Side-chain substitutions in a nanobody designed against a Crossiella H protein

The target is the glycine cleavage system H protein from Crossiella, or possibly one domain of it. The site consists mostly of strands and neighboring loops, where aromatic and aliphatic side chains lie among several charged ones. All structures and effects described here are predictions from models, and none has been checked by experiment.

Target sequence: MFVDFQTLRFTRDHTWVRHRGDTLRVGLTDVLTRGLTDLVEVGLPPLGGDVHLLAPCGFLATRTWFGDLFAPMSGLVVERNERLFDDPGLIVRDPYDTGWLFEIRTTGDPLLDTLDGADYLELVSQVP

Starting nanobody sequence: DVQLVESGGGLVQPGGSLRLSCAASGFTSNNYDMGWFRQAPGKEREFIGAIFHGSGRTYYEVSEKGRFTISRDNSKNTLYLQMNSLRPEDTAVYYCAAELSGGRFTLTLYWGQGTLVTVSS

The predicted pose of the binder on its target:
């Protein structure tokens, strides 16, 4: 599947952000999700709750690893992908489409703390 | 230097209880997550559960109905695993692990050396 990286913004925590009208949809990049073998759970931020720029807002768990889920920017959680509660594997199989995580409404400028596709690809090429 | 040191393992009879401890040191803040794994002889390492500092959540992979409880005392930088109603199949080396909130880029954990739990009559 072709992913149009020109329409996405990225973070150093391997999240992508896509504009959807007045909200922003958040997911994980395939760079991160390729390493999430046997993903068993995702803890999403509460619907109606606040998340804070680059702060922990949830979690990921596999059979061999666990870690925080980070918010790409500050905002109010207005939607969650509830399919992930029964099928967290969507995150790995289809990270840029059906494997999205949650949507936020923000007044912040997403460009201030995010990378475009070229800068993100450069970032991940520096990791052995 | 980051270190995780498990303690509290030993020999226990079936139906007994044990509380494992994991002392953490060398971290620059309390902004890290901690969890427990175990590895029975001849088996793959199995995730038990974790406490996530940022989200405030605890996750349990072990399917037992509340036999295991994970807790954390941040003032002592210590993670606990309370194990009740122990069975011979709980015999394993129990490992403490930690994940730094900024370290997800490598998908790695800091590991303790493990503590042996033997459940046998």
């Amino acid at each position: 599947m072709f992913v149009d990286f020109q329409t996405l913004r990225f973070t150093r925590d391997h999240t992508w952000v896509r504009h959807r009208g007045d909200t922003l949809r958040v997911g994980l990049t395939d760079v991160l999700t390729r390493g999430l073998t046997d993903l068993v759970e995702v803890g999403l931020p509460p619907l109606g709750g606040d998340v804070h720029l680059l702060a922990p807002c949830g979690f990921l768990a596999t059979r061999t690893w666990f870690g925080d889920l980070f918010a790409p920017m500050s905002g109010l959680v207005v939607e969650r992908n509830e399919r992930l509660f029964d099928d967290p594997g969507l995150i790995v199989r289809d990270p840029y489409d059906t494997g999205w995580l949650f949507e936020i409404r923000t007044t912040g400028d997403p460009l201030l703390d995010t990378l475009d596709g070229a800068d993100y690809l450069e970032l991940v090429s520096q990791v052995p | 230097d980051v270190q995780l040191v498990e303690s509290g393992g030993g020999l226990v009879q079936p139906g007994g209880s044990l509380r494992l401890s994991c002392a953490a040191s060398g971290f620059t803040s309390n902004n890290y997550d901690m969890g427990w794994f175990r590895q029975a002889p001849g088996k793959e390492r199995e995730f038990i559960g974790a406490i996530f500092h940022g989200s405030g959540r605890t996750y349990y992979e072990v399917s037992e109905k509340g036999r295991f409880t994970i807790s954390r005392d941040n003032s002592k930088n210590t993670l606990y695993l309370q194990m009740n109603s122990l069975r011979p199949e709980d015999t394993a080396v129990y490992y403490c692990a930690a994940e730094l909130s900024g370290g997800r880029f490598t998908l790695t954990l800091y590991w303790g050396q493990g503590t042996l739990v033997t459940v046998s009559s």

Numbering is sequential along each chain and follows no antibody scheme. Each candidate is made from and compared with the reference, the best design so far, which is initially the starting nanobody. Substituted residues always belong to the binder, and the residues they contact to the target.

Candidate 1 carries R57T, R104I and F105M. In CDR2, Arg57 lies against target Phe59 and hydrogen-bonds to the Leu44 backbone; in CDR3, Arg104 forms a salt bridge with Asp13, and Phe105 rests on His14. The prediction is essentially unchanged, and the reference stays. Ile104 only grazes Asp13, and the other two have no lasting contact, suggesting that the original interactions contribute little at this stage.

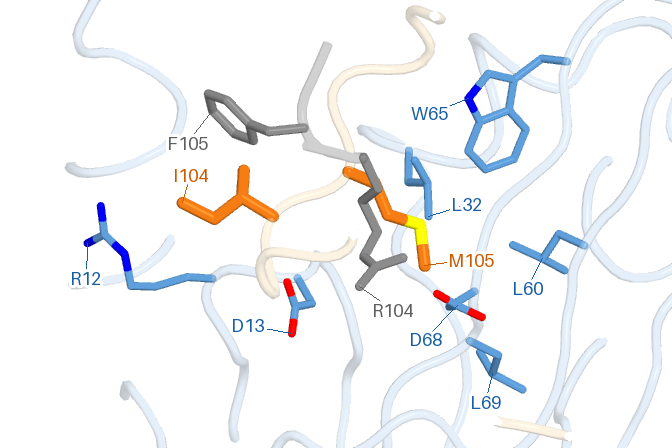
F105M and R104I near target Asp13, Leu32 and Trp65, with old side chains gray, new ones orange and target residues blue. These views use one predicted model apiece and draw its polar contacts as dashes; the text counts only contacts that most of the models share.

Candidate 2 combines M34W in CDR1 with A98I, S101F and L107S in CDR3. Leu107 sits against target Gly35, Leu36 and Trp65, while the others only brush Phe66, Asp68 or Phe70. It comes out far behind in the prediction and is dropped. No reliable binding arrangement emerges; added bulk at three positions and loss of the leucine's nonpolar contacts are both plausible causes.

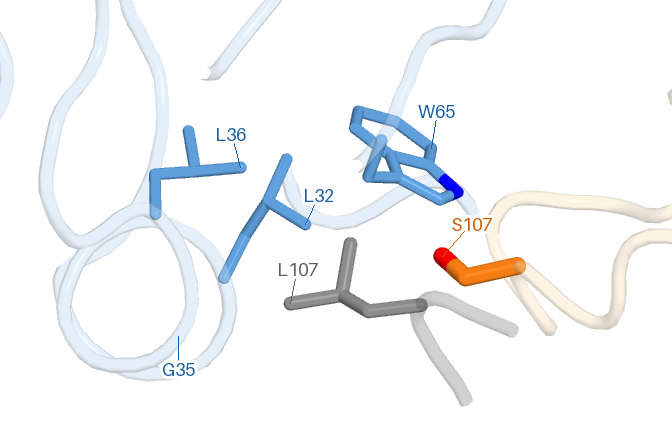
L107S beside target Leu32, Gly35, Leu36 and Trp65.

Candidate 3 introduces M34D, G35H, Y59T and F105Y. Binder Met34 and Gly35 lie at the edge of target Phe66, Tyr59 in CDR2 covers Val40, Glu41, Phe59 and Ala61, and Phe105 meets His14. The set is computed to be strongly unfavorable. The binder cannot be placed with confidence, perhaps because threonine covers less of the strands, or because position 34, normally facing a nanobody's core, tolerates charge poorly.

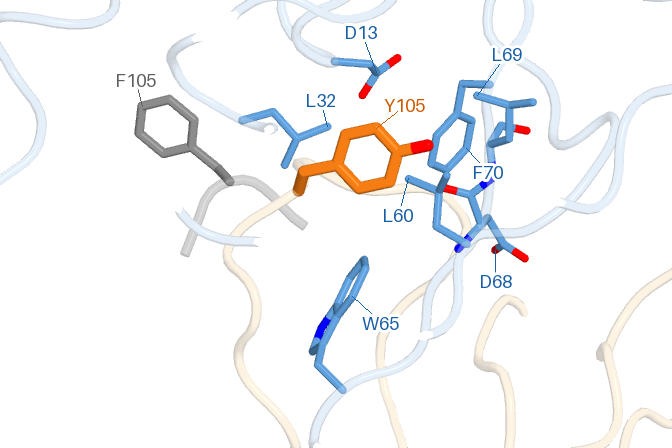
F105Y, overlaid on the reference pose, near target Asp13, Trp65 and Phe70.

Candidate 4 makes D33F, R57M and A97T. Asp33 in CDR1 and Ala97 in CDR3 both touch target Phe66, with Asp33 also near Asp68, while Arg57 contacts Phe59 and the Leu44 backbone. The predicted effect is large and negative. The new geometry is uncertain, but larger side chains may crowd Phe66.

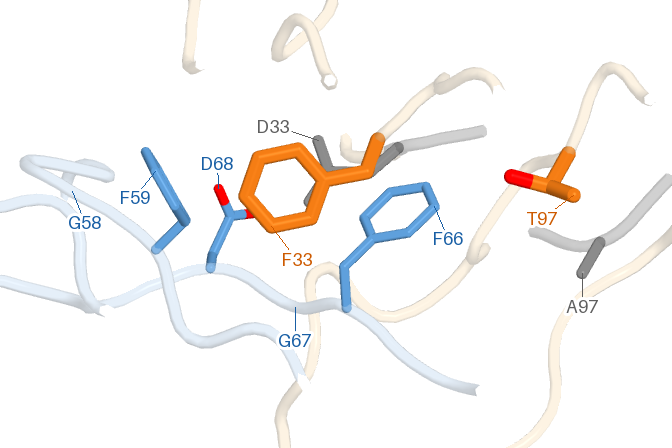
D33F and A97T around target Phe59, Phe66 and Asp68.

Candidate 5 carries H53V, E99H, L100D and R104P. Glu99 in CDR3 lies along target Trp65, Phe66 and Gly67, close to the similarly charged Asp68. Arg104 pairs with Asp13, and His53 and Leu100 have no stable partners. This candidate comes out ahead in the prediction and becomes the reference, with all four substitutions retained.

His99 keeps the glutamate's packing without its negative charge, so relief of repulsion from Asp68 is a likely reason, although no substitution is isolated. Val53, Asp100 and Pro104 make no persistent contact, and the Asp13 salt bridge again looks dispensable. Binder framework residue Phe37 gains target Arg63 and Trp65, while Leu107 loses Leu36.

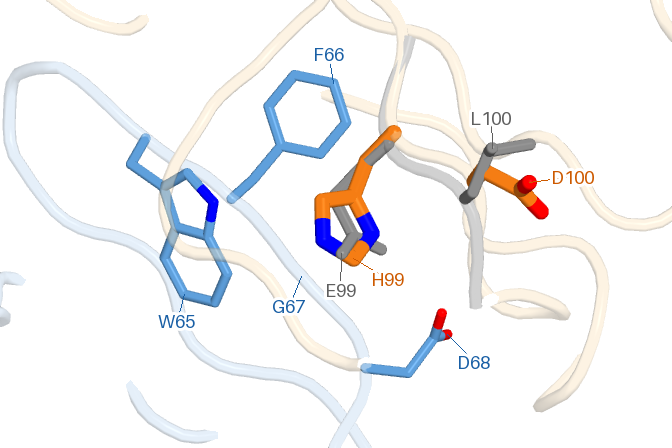
E99H and L100D alongside target Trp65, Phe66, Gly67 and Asp68.

Candidate 6 introduces D33G, Y59N and L107I. In the new reference, Asp33 touches target Phe66, Tyr59 touches Glu41 and Phe59, and Leu107 touches Leu32, Gly35 and Trp65. The combination is expected to hurt considerably. Gly33 makes only marginal contact, Asn59 disengages, Ile107 keeps just Trp65, and binder Arg57 loses its partners. Thinner packing across the site probably outweighs any benefit of removing the charge at position 33.

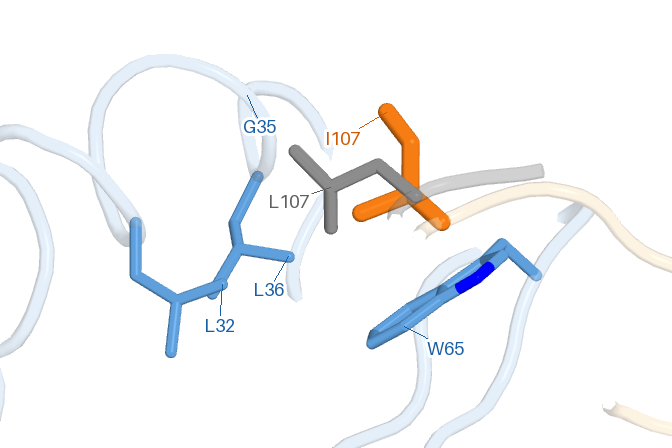
L107I next to target Leu32, Gly35, Leu36 and Trp65.

Candidate 7 combines D33F, F52Y, H99Y and L109M. All four original residues contact target Phe66, with Phe52 in CDR2 also reaching Phe59, and His99 and Leu109 reaching Trp65. It falls far behind in the prediction. No dependable complex is obtained, possibly because several enlarged side chains compete for the space around Phe66.

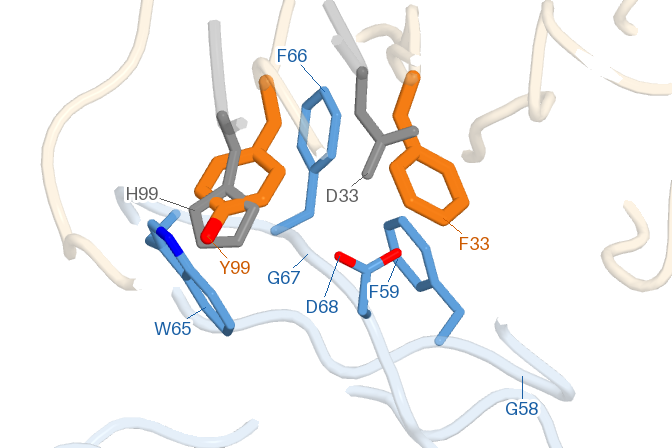
H99Y and D33F near target Trp65, Phe66 and Asp68.

Candidate 8 makes D33S, V53T, G54V and R57T. Asp33 sits by target Phe66 and Asp68, Val53 has no steady partner, Gly54 skims Pro56, and Arg57 contacts Phe59 and the Leu44 backbone. The computed effect is neutral, so the reference stands. Ser33 and Thr53 hydrogen-bond to Asp68, and Val54 settles against Pro56 and Cys57. These gains may be offset by loss of the Leu44 hydrogen bond and of binder Phe37's contacts with Arg63 and Trp65.

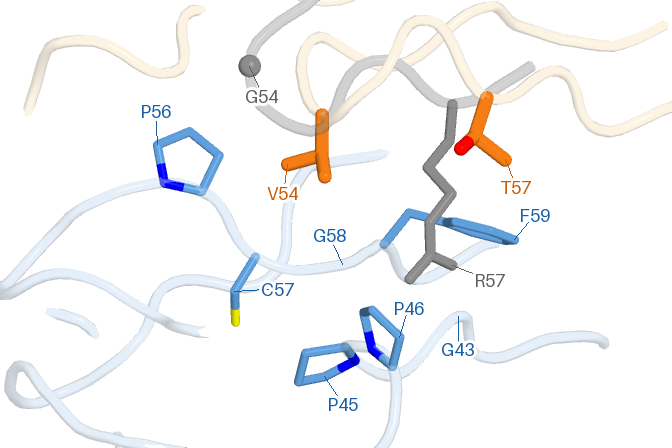
R57T and G54V near target Pro56, Cys57 and Phe59.

Candidate 9 carries D33S, M34I and G54V. Asp33 again starts beside target Phe66 and the like charge of Asp68, while Met34 and Gly54 lightly touch Phe66 and Pro56, respectively. The set is computed to be favorable, and all three substitutions pass into a new reference.

Ser33 hydrogen-bonds to Asp68, and binder His99 now bonds to both the side chain and backbone of that aspartate. Val54 covers Pro56 and Cys57, Val53 joins it on Pro56, and Ile34 remains peripheral. Exchanging a repelling carboxylate for a hydroxyl and adding nonpolar packing plausibly explain the gain. However, candidate 8 shares D33S and G54V without improving, so the accompanying residues appear to matter.

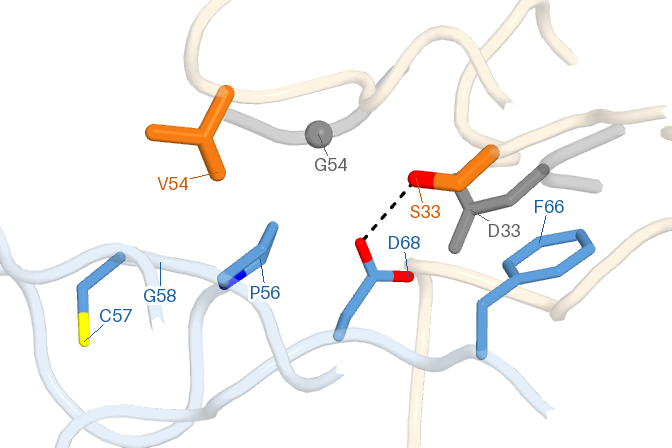
D33S and G54V with target Pro56, Cys57, Phe66 and Asp68.

Candidate 10 introduces F52M, H99F, G103R and L107V. Phe52 contacts target Phe59 and Phe66, His99 bonds to Asp68, Gly103 grazes Phe70, and Leu107 holds Trp65 through packing and a backbone hydrogen bond. The predicted effect is strongly negative. The new contacts cannot be established, but phenylalanine lacks histidine's hydrogen-bonding nitrogens, which may account for part of the loss.

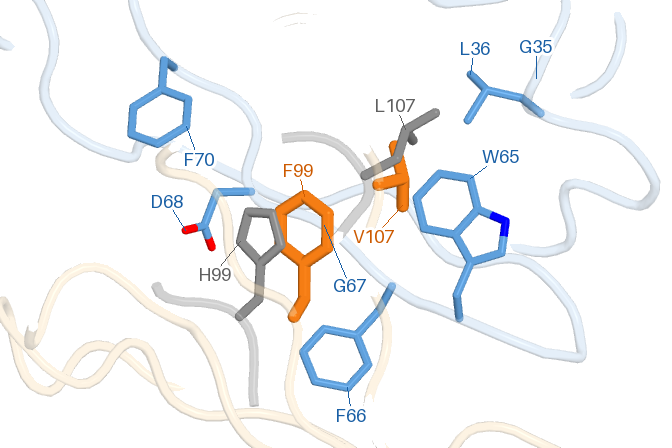
H99F and L107V near target Trp65, Phe66, Asp68 and Phe70.

Candidate 11 combines V53F, A97I, H99M and S101Y. Val53 rests on target Pro56 and Ala97 on Phe66, while His99 and Ser101 both hydrogen-bond to Asp68. These substitutions are expected to hurt badly. No convincing placement is found; the aspartate probably loses polar partners, and isoleucine may be too large beside Phe66.

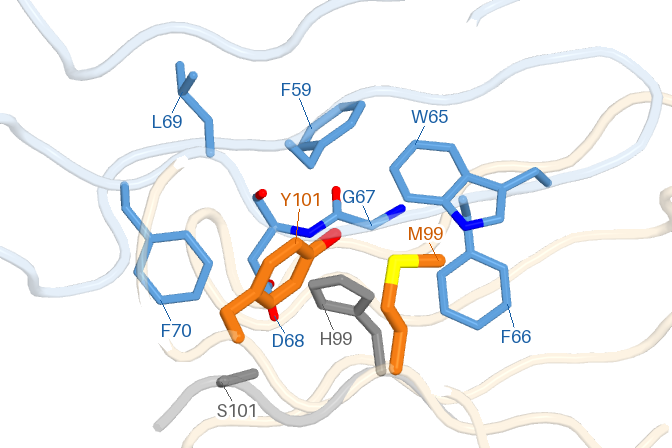
H99M and S101Y, overlaid on the reference pose, near target Phe66, Asp68 and Phe70.

Candidate 12 makes F52Y, P104K and T106L. Phe52 lies against target Phe59 and Phe66, whereas Pro104 and Thr106 only skim Asp13 and Trp65, respectively. The prediction puts it far behind. Tyr52 keeps both aromatic partners, Lys104 stays marginal, and Leu106 gains packing with Leu32 and Trp65. However, backbone hydrogen bonds from binder Phe105 to Asp13 and Leu107 to Trp65 disappear, suggesting that CDR3 sits less well despite the added contact.

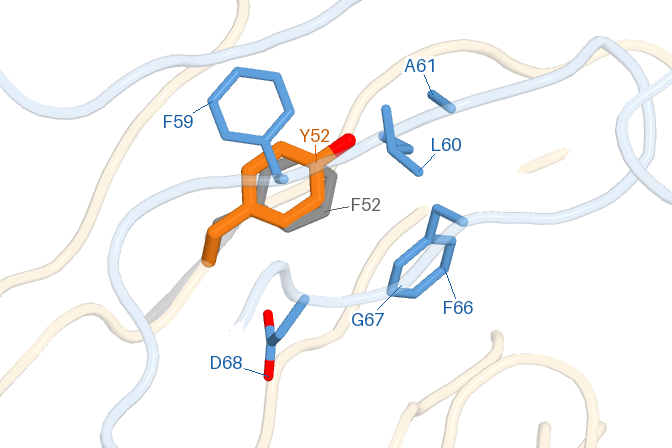
F52Y among target Phe59, Ala61 and Phe66.

Candidate 13 carries I34M, R57S, G103R and F105L. Ile34 and Gly103 scarcely reach target Phe66 and Phe70, Arg57 leans on Phe59, and Phe105 spans Asp13, Leu32, Trp65 and Phe70. The result is computed to be highly unfavorable. Arg103 gains a salt bridge to Asp13, but Leu105 loses both aromatic partners, Ser57 leaves Phe59, and binder Leu107 loses its hydrogen bond to Trp65. The new charge pair apparently cannot make up for these losses.

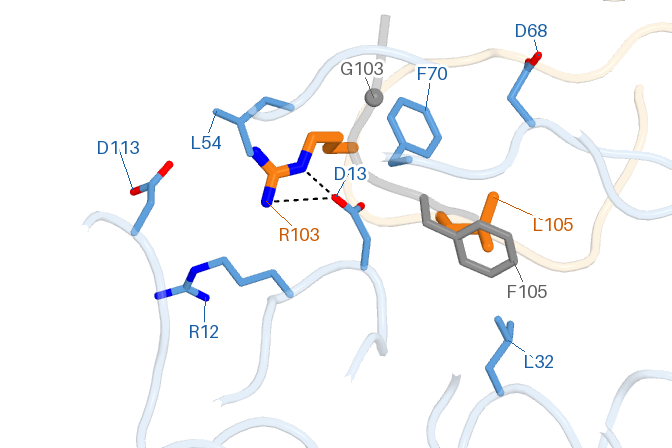
F105L and G103R near target Asp13, Leu32, Leu54 and Phe70.

Candidate 14 introduces G35K, A97G, D100L and L109F. Binder Gly35, Ala97 and Leu109 border target Phe66, Leu109 also touches Trp65, and Asp100 brushes Asp68 and Phe70. A large negative effect is predicted. The complex is too uncertain to read, though lysine and phenylalanine may intrude on the room that Phe66 needs.

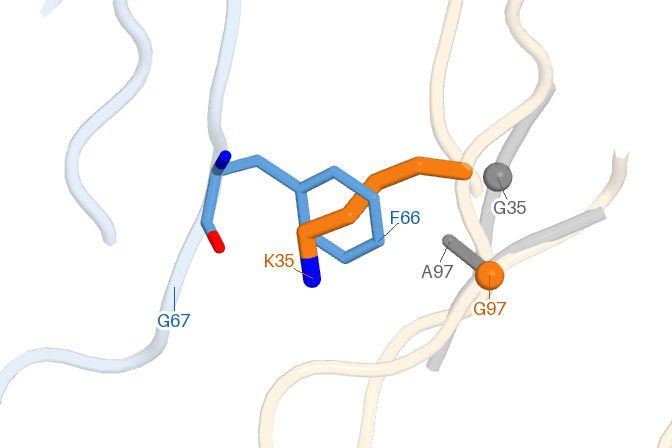
G35K and A97G, overlaid on the reference pose, beside target Phe66 and Gly67.

Candidate 15 combines N31S and Y32W in CDR1 with G103R. Asn31 and Gly103 lightly touch target Pro56 and Phe70, respectively, and Tyr32 has no regular partner. It comes out far behind in the prediction. None of the new residues engages the target steadily, and no contact is lost elsewhere, so the contacts do not explain this result.

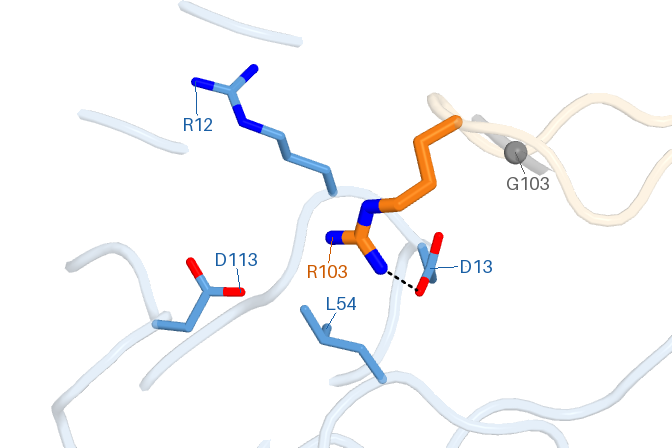
G103R, with the reference overlaid on the candidate's pose, near target Arg12, Asp13, Leu54 and Asp113.

Candidate 16 makes S33F, Y59R, L107F and L109G. Ser33 bonds to target Asp68, Tyr59 covers Val40 and Glu41, and both leucines lie on Trp65, with Leu109 also on Phe66. The set is expected to hurt greatly. No trustworthy arrangement results; removal of the serine hydroxyl and disruption of the packing around Trp65 are likely contributors.

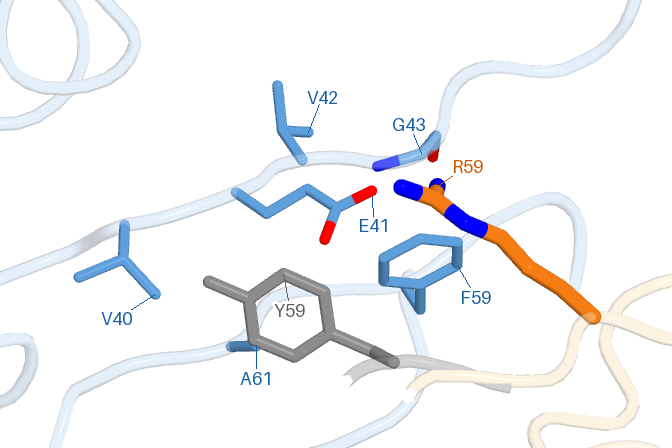
Y59R, overlaid on the reference pose, near target Val40, Glu41 and Phe59.

The best design overall is candidate 9, which carries D33S, M34I, H53V, G54V, E99H, L100D and R104P. It comes out far ahead of the starting nanobody in the prediction, and its interface is modelled with confidence.

Final sequence: DVQLVESGGGLVQPGGSLRLSCAASGFTSNNYSIGWFRQAPGKEREFIGAIFVVSGRTYYEVSEKGRFTISRDNSKNTLYLQMNSLRPEDTAVYYCAAHDSGGPFTLTLYWGQGTLVTVSS

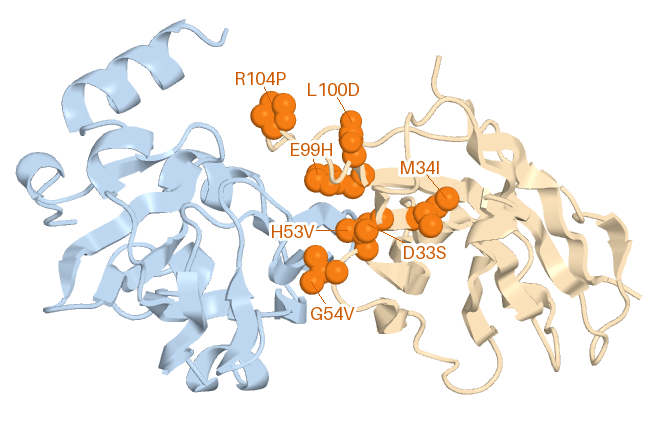
The whole final complex, with the target pale blue, the binder pale orange and side chains that differ from the start as orange spheres.

The predictions favor a binder that encloses target Trp65 and Phe66 with aromatic residues at 37, 47 and 52, leucines at 107 and 109, and small residues at 35, 50 and 97. Around target Asp68, they favor uncharged hydrogen-bond donors, here Ser33, His99 and Ser101, over acidic or large hydrophobic side chains. At the margins, binder Val53 and Val54 cover Pro56, Tyr59 covers Val40 and Glu41, Glu44 pairs with Arg63, and Phe105 reaches Leu32, Trp65 and Phe70.

Because substitutions come in groups, preferences at single positions remain inferences. With that limit, the predictions argue against crowding target Phe66, shortening binder Tyr59, placing arginine at binder position 103, or giving up CDR3 packing and backbone hydrogen bonds for a salt bridge to target Asp13.